# Reading the interface between a helical minibinder and ArsC

The starting design is a 94-residue minibinder that lays its first two helices and their connecting loop against a loop-rich face of the target, protein ArsC.

Target sequence: MSEKPSVLFVCVHNAGRSQMAAAWLAHLAGDRIEVRSAGSAPADQVNPAAVMAMREAGIDITAETPKVLTIDAVKASDVCITMGCGDTCPVFPGKRYIDWPLEDPSGRDIEAVRPIRDEIKKLVENLIEEIAPTNPKRTV

Starting binder sequence: SRELLRSYRGLLDFLRDILREYKEEFSEDDLRDARHLYRVHKRYVENLLESPDFPIDEEERRDWEDFIEDIQDFINLVSRVLREAIRRRLLRNQ

This is the structural model for those sequences.
């Protein structure tokens, strides 16, 4: 990994799971981790239920716009994480690829989205401890 | 849609070229990751074709089915490259 780790979250529409994951990572890690998100078929807007769910956690993602996945974005990232969506991700040598099998929030109401938001938070917390730990000399 | 298929095809073709050009630069873990990602992608495309919310005509369906076969061919290629990488590692450890 580079001196400042970088993470790319990918889901097909870049409107739900990857947007919530990117927002959690930026919120919890601040400037310790560079974060990006994208999708191969980006939606017109972030999922309104995801916006509402993140707002309940004090995080505003209304300014975010779904973005197309590019080869350059993958090349610039140390870790690429797909969200169980089955989207494609170009693979380069020396980069780490992880799949988080998460439920799709599209078309779901806020009550269905909340558990997905919270599961993403836990996954992001674990990721931060792995790639940017506060105690980097852990033995186990 | 045909635009999505074209995008997916282009990404697969690019990756296939990268794998063939730089196969010795991929670690065993890189290759396992690629294989997993594309097994998941194949499953997603198969499910997409079965979805009533993905209306395509028979000509487009055939093009998607051809793409599914191309994904499998890529997975097979990754498996071959992985076996070669394992063999090289085992020979170094003799």
């Amino acid at each position: 990994m580079s001196e400042k780790p970088s993470v790319l979250f990918v889901c097909v529409h870049n409107a739900g799971r990857s947007q919530m994951a990117a927002a959690w990572l930026a919120h919890l890690a601040g400037d310790r981790i560079e974060v990006r998100s994208a999708g191969s078929a980006p939606a017109d807007q972030v999922n309104p239920a995801a916006v509402m769910a993140m707002r309940e956690a004090g995080i505003d993602i209304t300014a975010e716009t779904p973005k197309v996945l590019t080869i350059d974005a993958v090349k610039a990232s140390d870790v690429c994480i797909t969200m169980g969506c089955g989207d494609t991700c170009p693979v380069f040598p020396g980069k780490r690829y992880i799949d988080w099998p998460l439920e799709d929030p599209s078309g779901r109401d806020i009550e269905a989205v909340r558990p997905i938001r919270d599961e993403i938070k836990k996954l992001v917390e674990n990721l931060i401890e792995e790639i940017a730990p506060t105690n980097p000399k852990r033995t186990v | 849609s045909r635009e999505l298929l074209r995008s997916y095809r282009g990404l697969l073709d690019f990756l296939r070229d990268i794998l063939r050009e730089y196969k010795e630069e991929f670690s065993e873990d890189d290759l396992r990751d690629a294989r997993h990602l594309y097994r998941v992608h194949k499953r997603y495309v198969e499910n997409l074709l079965e979805s009533p919310d993905f209306p395509i005509d028979e000509e487009e369906r055939r093009d998607w089915e051809d793409f599914i076969e191309d994904i499998q061919d890529f997975i097979n290629l990754v498996s071959r490259v992985l076996r070669e990488a394992i063999r090289r590692r085992l020979l170094r450890n003799q």

Most of the contact falls on the target loop from Gly86 to Gly94. Binder helix 1 runs past the target's Ser40, Ile71 and Phe92, the connecting loop covers Val91 to Pro93, and helix 2 returns past Tyr97 toward Gly86 and Val12.

All structures and outcomes here are computed predictions, untested by experiment. Each design makes a pair of swaps in the template, meaning the best binder so far.

## Helix 1 and the target loop around Val91

Against the starting template, the predicted binding outcome for I18M with D30E is a loss. In the template, binder Ile18 on helix 1 only grazes target Val91, while binder Asp30 on helix 2 hydrogen bonds to the backbone of target Gly94. The variant cannot be placed reliably, so contacts do not explain the result, and neither swap is kept.

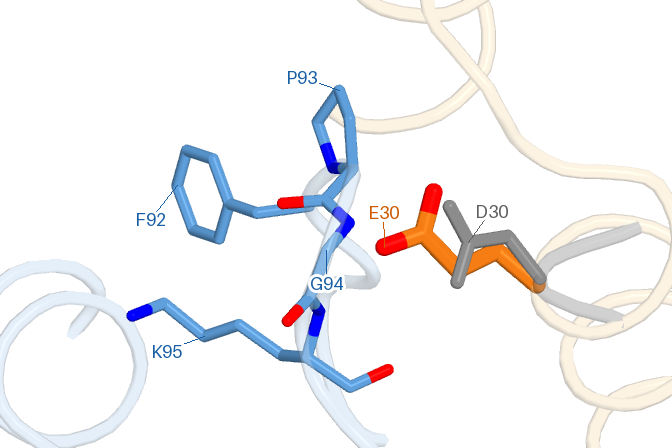
D30E laid onto the template's pose, with the old side chain gray, the new one orange and target Phe92 to Lys95 blue. These views use one predicted model apiece and draw its polar contacts as dashes; the text goes by what most predictions agree on, which may be fewer bonds.

In terms of predicted binding, L15Q with I18Y makes the binder far superior to the template. Binder Leu15 simply rests on target Val91, whereas glutamine keeps that contact, reaches target Pro90 and hydrogen bonds to the Val91 backbone. Binder Tyr18 now lies against target Phe92 and Pro93. A polar partner for the backbone and a ring against rings both plausibly help, even though binder Tyr8 loses its hydrogen bond to target Ser40. This design becomes the template.

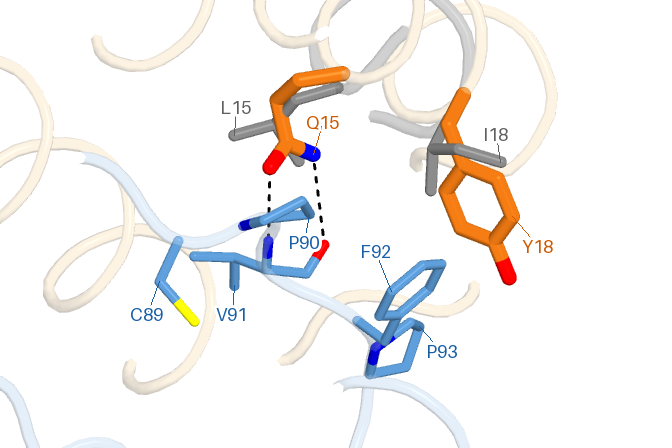
L15Q and I18Y beside target Pro90, Val91, Phe92 and Pro93.

Benchmarked against that template, the Q15L and H41T design ranks far lower for predicted binding. Leucine cannot make glutamine's hydrogen bond to target Val91. On helix 2, binder His41 bonds to the target's Gly86 backbone and leans on Thr88, a reach that threonine may lack. With no dependable model of the complex, these remain guesses, and both swaps are dropped.

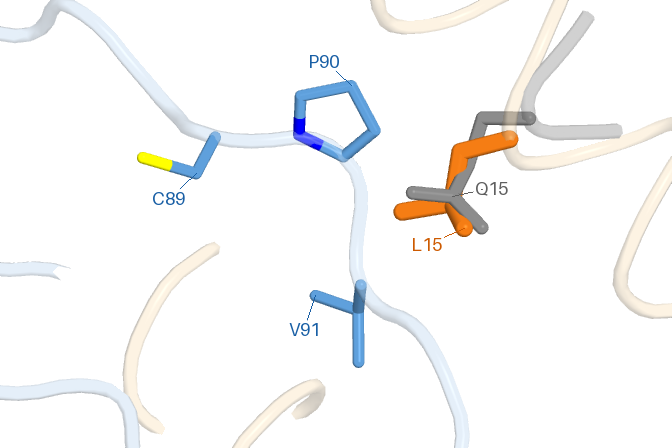
Q15L beside target Cys89, Pro90 and Val91.

Relative to the template, Y18L with D30W makes the modelled interaction much weaker. Binder Leu18 still meets target Phe92 but misses Pro93. Binder Asp30 sits against the target's Pro93 and bonds to its Gly94 backbone, while tryptophan merely brushes nearby residues. Some contacts appear elsewhere, but binder Gln15, Phe26 and Ala34 all stop packing against target Val91, suggesting a poorer seat on the loop. The template stays.

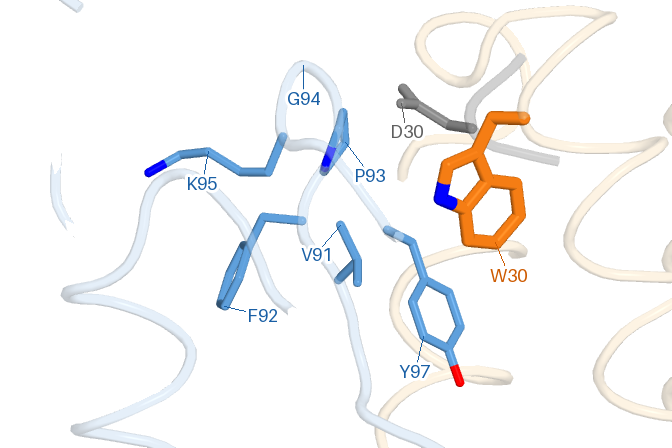
D30W with target Val91 to Lys95 and Tyr97.

Incorporating Y8R and Y18E is expected to reduce affinity sharply. Binder Tyr8 nestles against target Ser40 and Thr88 and hydrogen bonds to Asp87, and arginine trades all that for a bond to the target's Gly86 backbone. Binder Glu18 loses target Pro93 and puts a charge beside nonpolar Phe92. Giving up aromatic surface is a likely cost, though it cannot be divided between the sites. Both tyrosines stay.

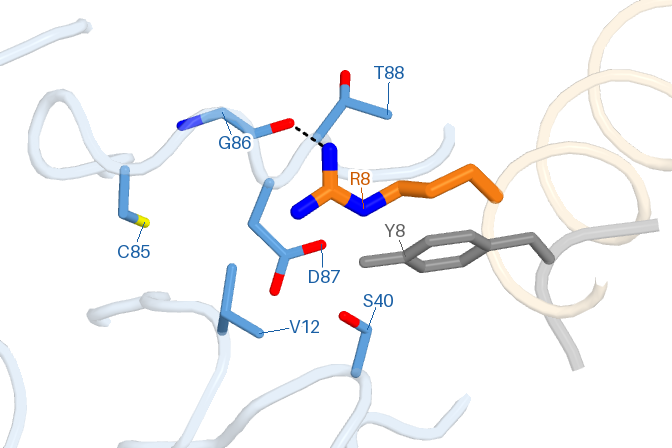
Y8R among target Ser40, Gly86, Asp87 and Thr88.

## The connecting loop and the target's Pro93

With F26Y and D33F in place, predicted binding rises. In the binder's loop, Tyr26 covers target Val91, Phe92 and Pro93 as phenylalanine does, and adds a hydrogen bond to the Val91 backbone. On helix 2, binder Asp33 hardly engages the target, but Phe33 settles against its Val91 and Tyr97, natural neighbours for a hydrophobic ring. Binder His36 also gains a hydrogen bond to target Asp99. Either swap could be responsible, and both join the template.

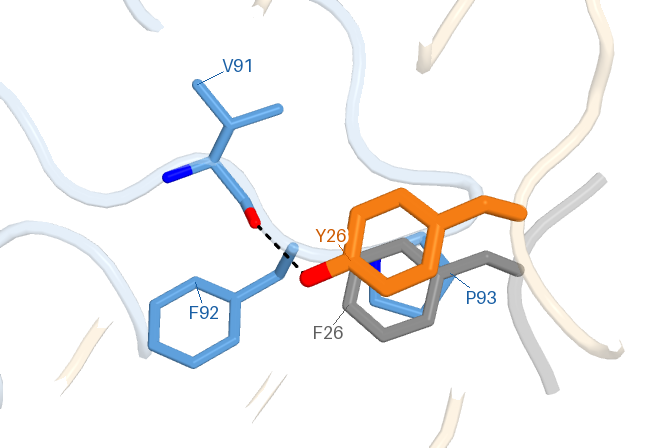
F26Y beside target Val91, Phe92 and Pro93.

Measured against this updated template, the computed outcome for E25L with D30H is a wash. At the end of helix 1, binder Leu25 touches target Pro93 just as glutamate does. Binder His30 moves the backbone hydrogen bond from target Gly94 to Lys95 and adds contact with Val91 and Tyr97, while binder Tyr18 slips off target Pro93. The changes may cancel, and neither swap is adopted.

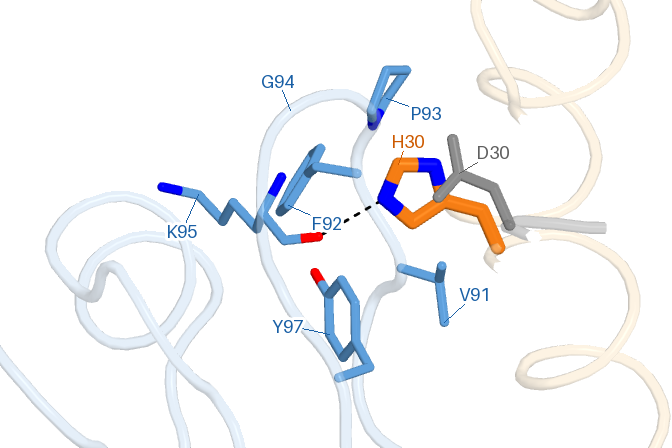
D30H with target Val91, Pro93, Gly94, Lys95 and Tyr97.

For binding the target, L11I with Y26I is predicted to leave the binder far inferior to the template. On helix 1, the swap at binder position 11 exchanges contact with target Ile71 for Pro90 while keeping Thr88. Binder Ile26 only skims target Pro93, without tyrosine's broad cover or hydrogen bond, and binder Glu25 and Asp30 also let go of the target loop. That suggests the ring supports its neighbours. The template is unchanged.

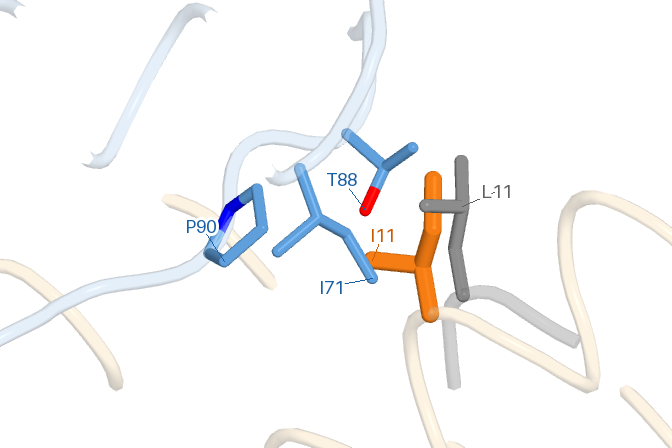
L11I with target Ile71, Thr88 and Pro90.

## Along helix 2 and across to helix 1

Set beside the template, the D30E and A34L design ranks about equally for predicted binding. Binder Glu30 preserves aspartate's contacts with target Pro93 and Gly94, and binder Leu34 meets target Val91 as alanine does. Elsewhere a few contacts form, while binder Tyr8 and Leu11 leave target Thr88 and Ile71, respectively. The larger side chains seem tolerated without benefit and are not carried forward.

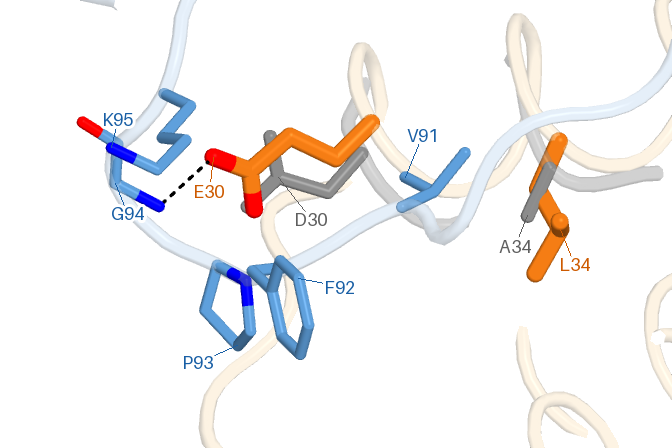
D30E and A34L along target Val91 to Lys95.

Compared with the template, L4N with Y44T weakens the computed interaction. Early in helix 1, binder Asn4 makes fuller contact with target Ala41 than leucine does. On helix 2, binder Tyr44 spans target Val12 and Gly86, but the shorter threonine reaches only Gly86. That lost hydrophobic contact may matter, as may binder Tyr8 losing its hydrogen bond to target Ser40. Both swaps are set aside.

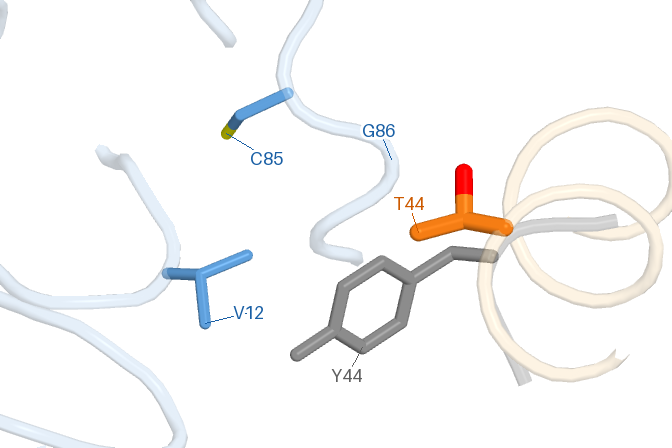
Y44T near target Val12, Cys85 and Gly86.

Introducing D30E and H41F is predicted to leave affinity about the same. Binder Glu30 again behaves like aspartate. Binder Phe41 cannot form histidine's hydrogen bond, but it lies against target Gly86 and Thr88, so ring packing may compensate. The template holds. Since D30E is tolerated here too, I18M looks the likelier cause of the first design's loss, although the template has changed since then.

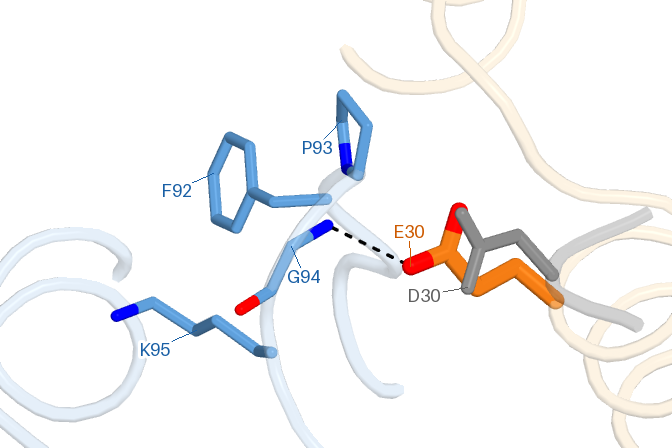
D30E beside target Phe92, Pro93, Gly94 and Lys95.

With E25I and H41Q in place, modelled binding falls. The immediate contacts do not explain it: binder Ile25 still touches target Pro93, and binder Gln41 keeps histidine's bond to target Gly86 and contact with Thr88. Helix 1 contacts do rearrange, with binder Ser7 engaging target Ser40 and binder Tyr8 shifting its hydrogen bond to target Gly86. The design is not kept.

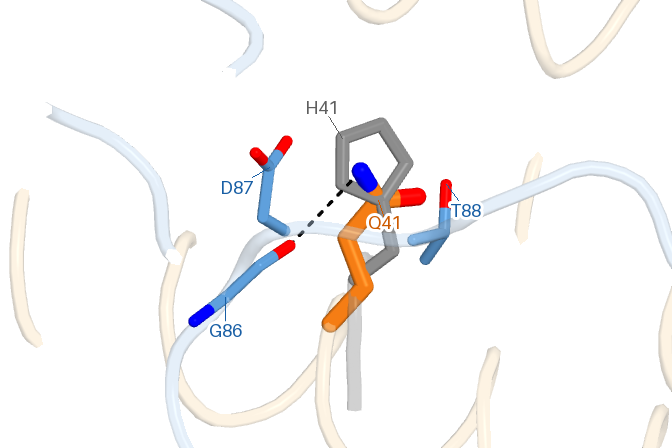
H41Q beside target Gly86, Asp87 and Thr88.

The predicted result for D30Y with F33Y, taking the template as reference, is a large loss. Locally it looks harmless, since binder Tyr30 bonds to the target backbone at both Gly94 and Lys95, and binder Tyr33 keeps phenylalanine's partners. However, binder Tyr18 loses target Pro93, binder Tyr26 loses target Phe92, and binder His36 loses its bond to target Asp99. The added bulk may unsettle the surrounding fit, and the template stands.

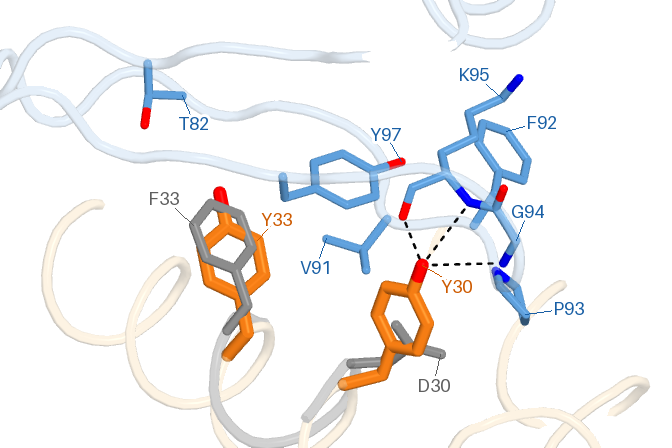
D30Y and F33Y with target Thr82, Val91 to Lys95 and Tyr97.

As a partner for the target, the Y26E and L37V design is expected to be far inferior to the template. Binder Glu26 retains target Pro93 but gives up Val91 and Phe92, including the backbone hydrogen bond. A carboxylate is probably a poor match for that nonpolar patch. Binder Leu37 bridges target Thr82 and Cys89, whereas the shorter valine touches only Thr82. Neither swap is retained.

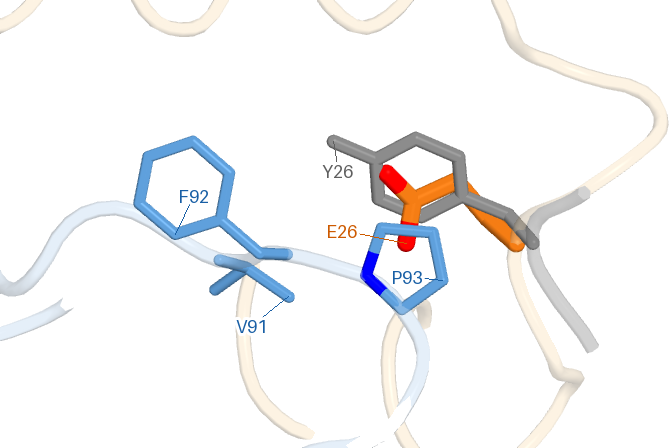
Y26E with target Val91, Phe92 and Pro93.

## The edge near the target's Ser40 and Gly86

Benchmarked against the template, the S7R and V40N design ranks higher for predicted binding. On helix 1, binder Ser7 has no consistent partner, while the much longer arginine hydrogen bonds to the target's Ser40 backbone and lies along its Val68. On helix 2, binder Asn40 makes less contact with target Gly86 than valine does. The contacts point toward arginine, but no design separates the swaps, and both enter the template.

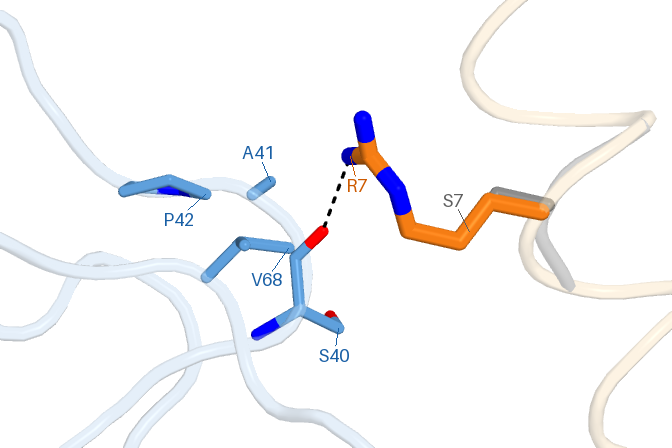
S7R with target Ser40, Ala41, Pro42 and Val68.

Relative to that template, Y38L with H41S makes the predicted interaction weaker. On helix 2, binder Tyr38 hydrogen bonds to target Thr88, while leucine has no hydroxyl and finds no lasting contact. Binder Ser41 bonds to the target backbone at Gly86 and Asp87 but lacks histidine's packing against Thr88. Binder Tyr8 also leaves that threonine, so uncovering it is a plausible cost. Both swaps are discarded.

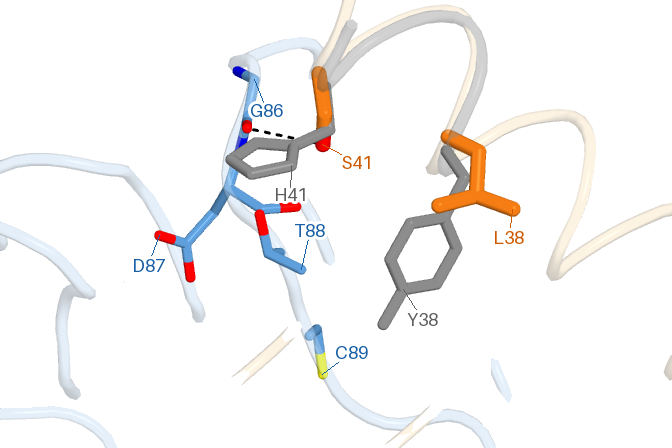
Y38L and H41S along target Gly86 to Cys89.

Incorporating Y26I and Y44W is predicted to reduce affinity greatly. Binder Trp44 keeps tyrosine's contacts with target Val12 and Gly86. Binder Ile26 again loses target Val91 and Phe92 and scarcely reaches Pro93, which binder Glu25 and Asp30 also abandon. The recurring pattern makes position 26 the likelier cause, and the template is kept.

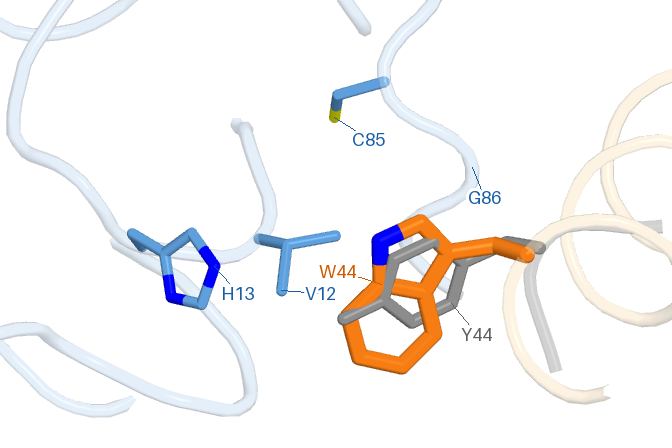
Y44W near target Val12, His13, Cys85 and Gly86.

## The whole interface

The best design overall carries S7R, L15Q, I18Y, F26Y, D33F and V40N. It is predicted to bind far better than the start, and its interface is modelled with confidence.

Final binder sequence: SRELLRRYRGLLDFQRDYLREYKEEYSEDDLRFARHLYRNHKRYVENLLESPDFPIDEEERRDWEDFIEDIQDFINLVSRVLREAIRRRLLRNQ

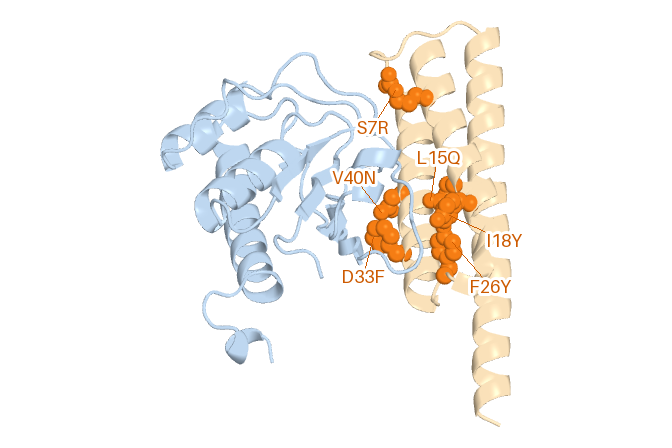
The final complex, with the target pale blue, the binder pale orange and side chains that differ from the start as orange spheres.

The predictions favor a binder that surrounds the target's Val91, Phe92 and Pro93 with aromatic rings while hydrogen bonding to the loop's backbone. Binder Tyr18, Tyr26 and Phe33 supply the rings, and Gln15, Tyr26 and Asp30 supply the bonds. Binder position 30 appears to tolerate glutamate or histidine as well.

Further along, the favored arrangement has binder Tyr8, Tyr38 and a ring at position 41, histidine or phenylalanine, around target Thr88. Binder Leu11 and Phe14 give hydrophobic cover to target Ile71, and the binder's Arg7, Leu37 and Tyr44 have the length to reach target Val68, Cys89 and Val12, respectively.

Because swaps come in pairs, these preferences are inferences. Still, the predictions argue against aliphatic or acidic replacements for the binder's rings at 18 and 26, tryptophan or tyrosine at 30, and small polar residues at 41. They favor new contacts that leave the hold on the target's central loop intact.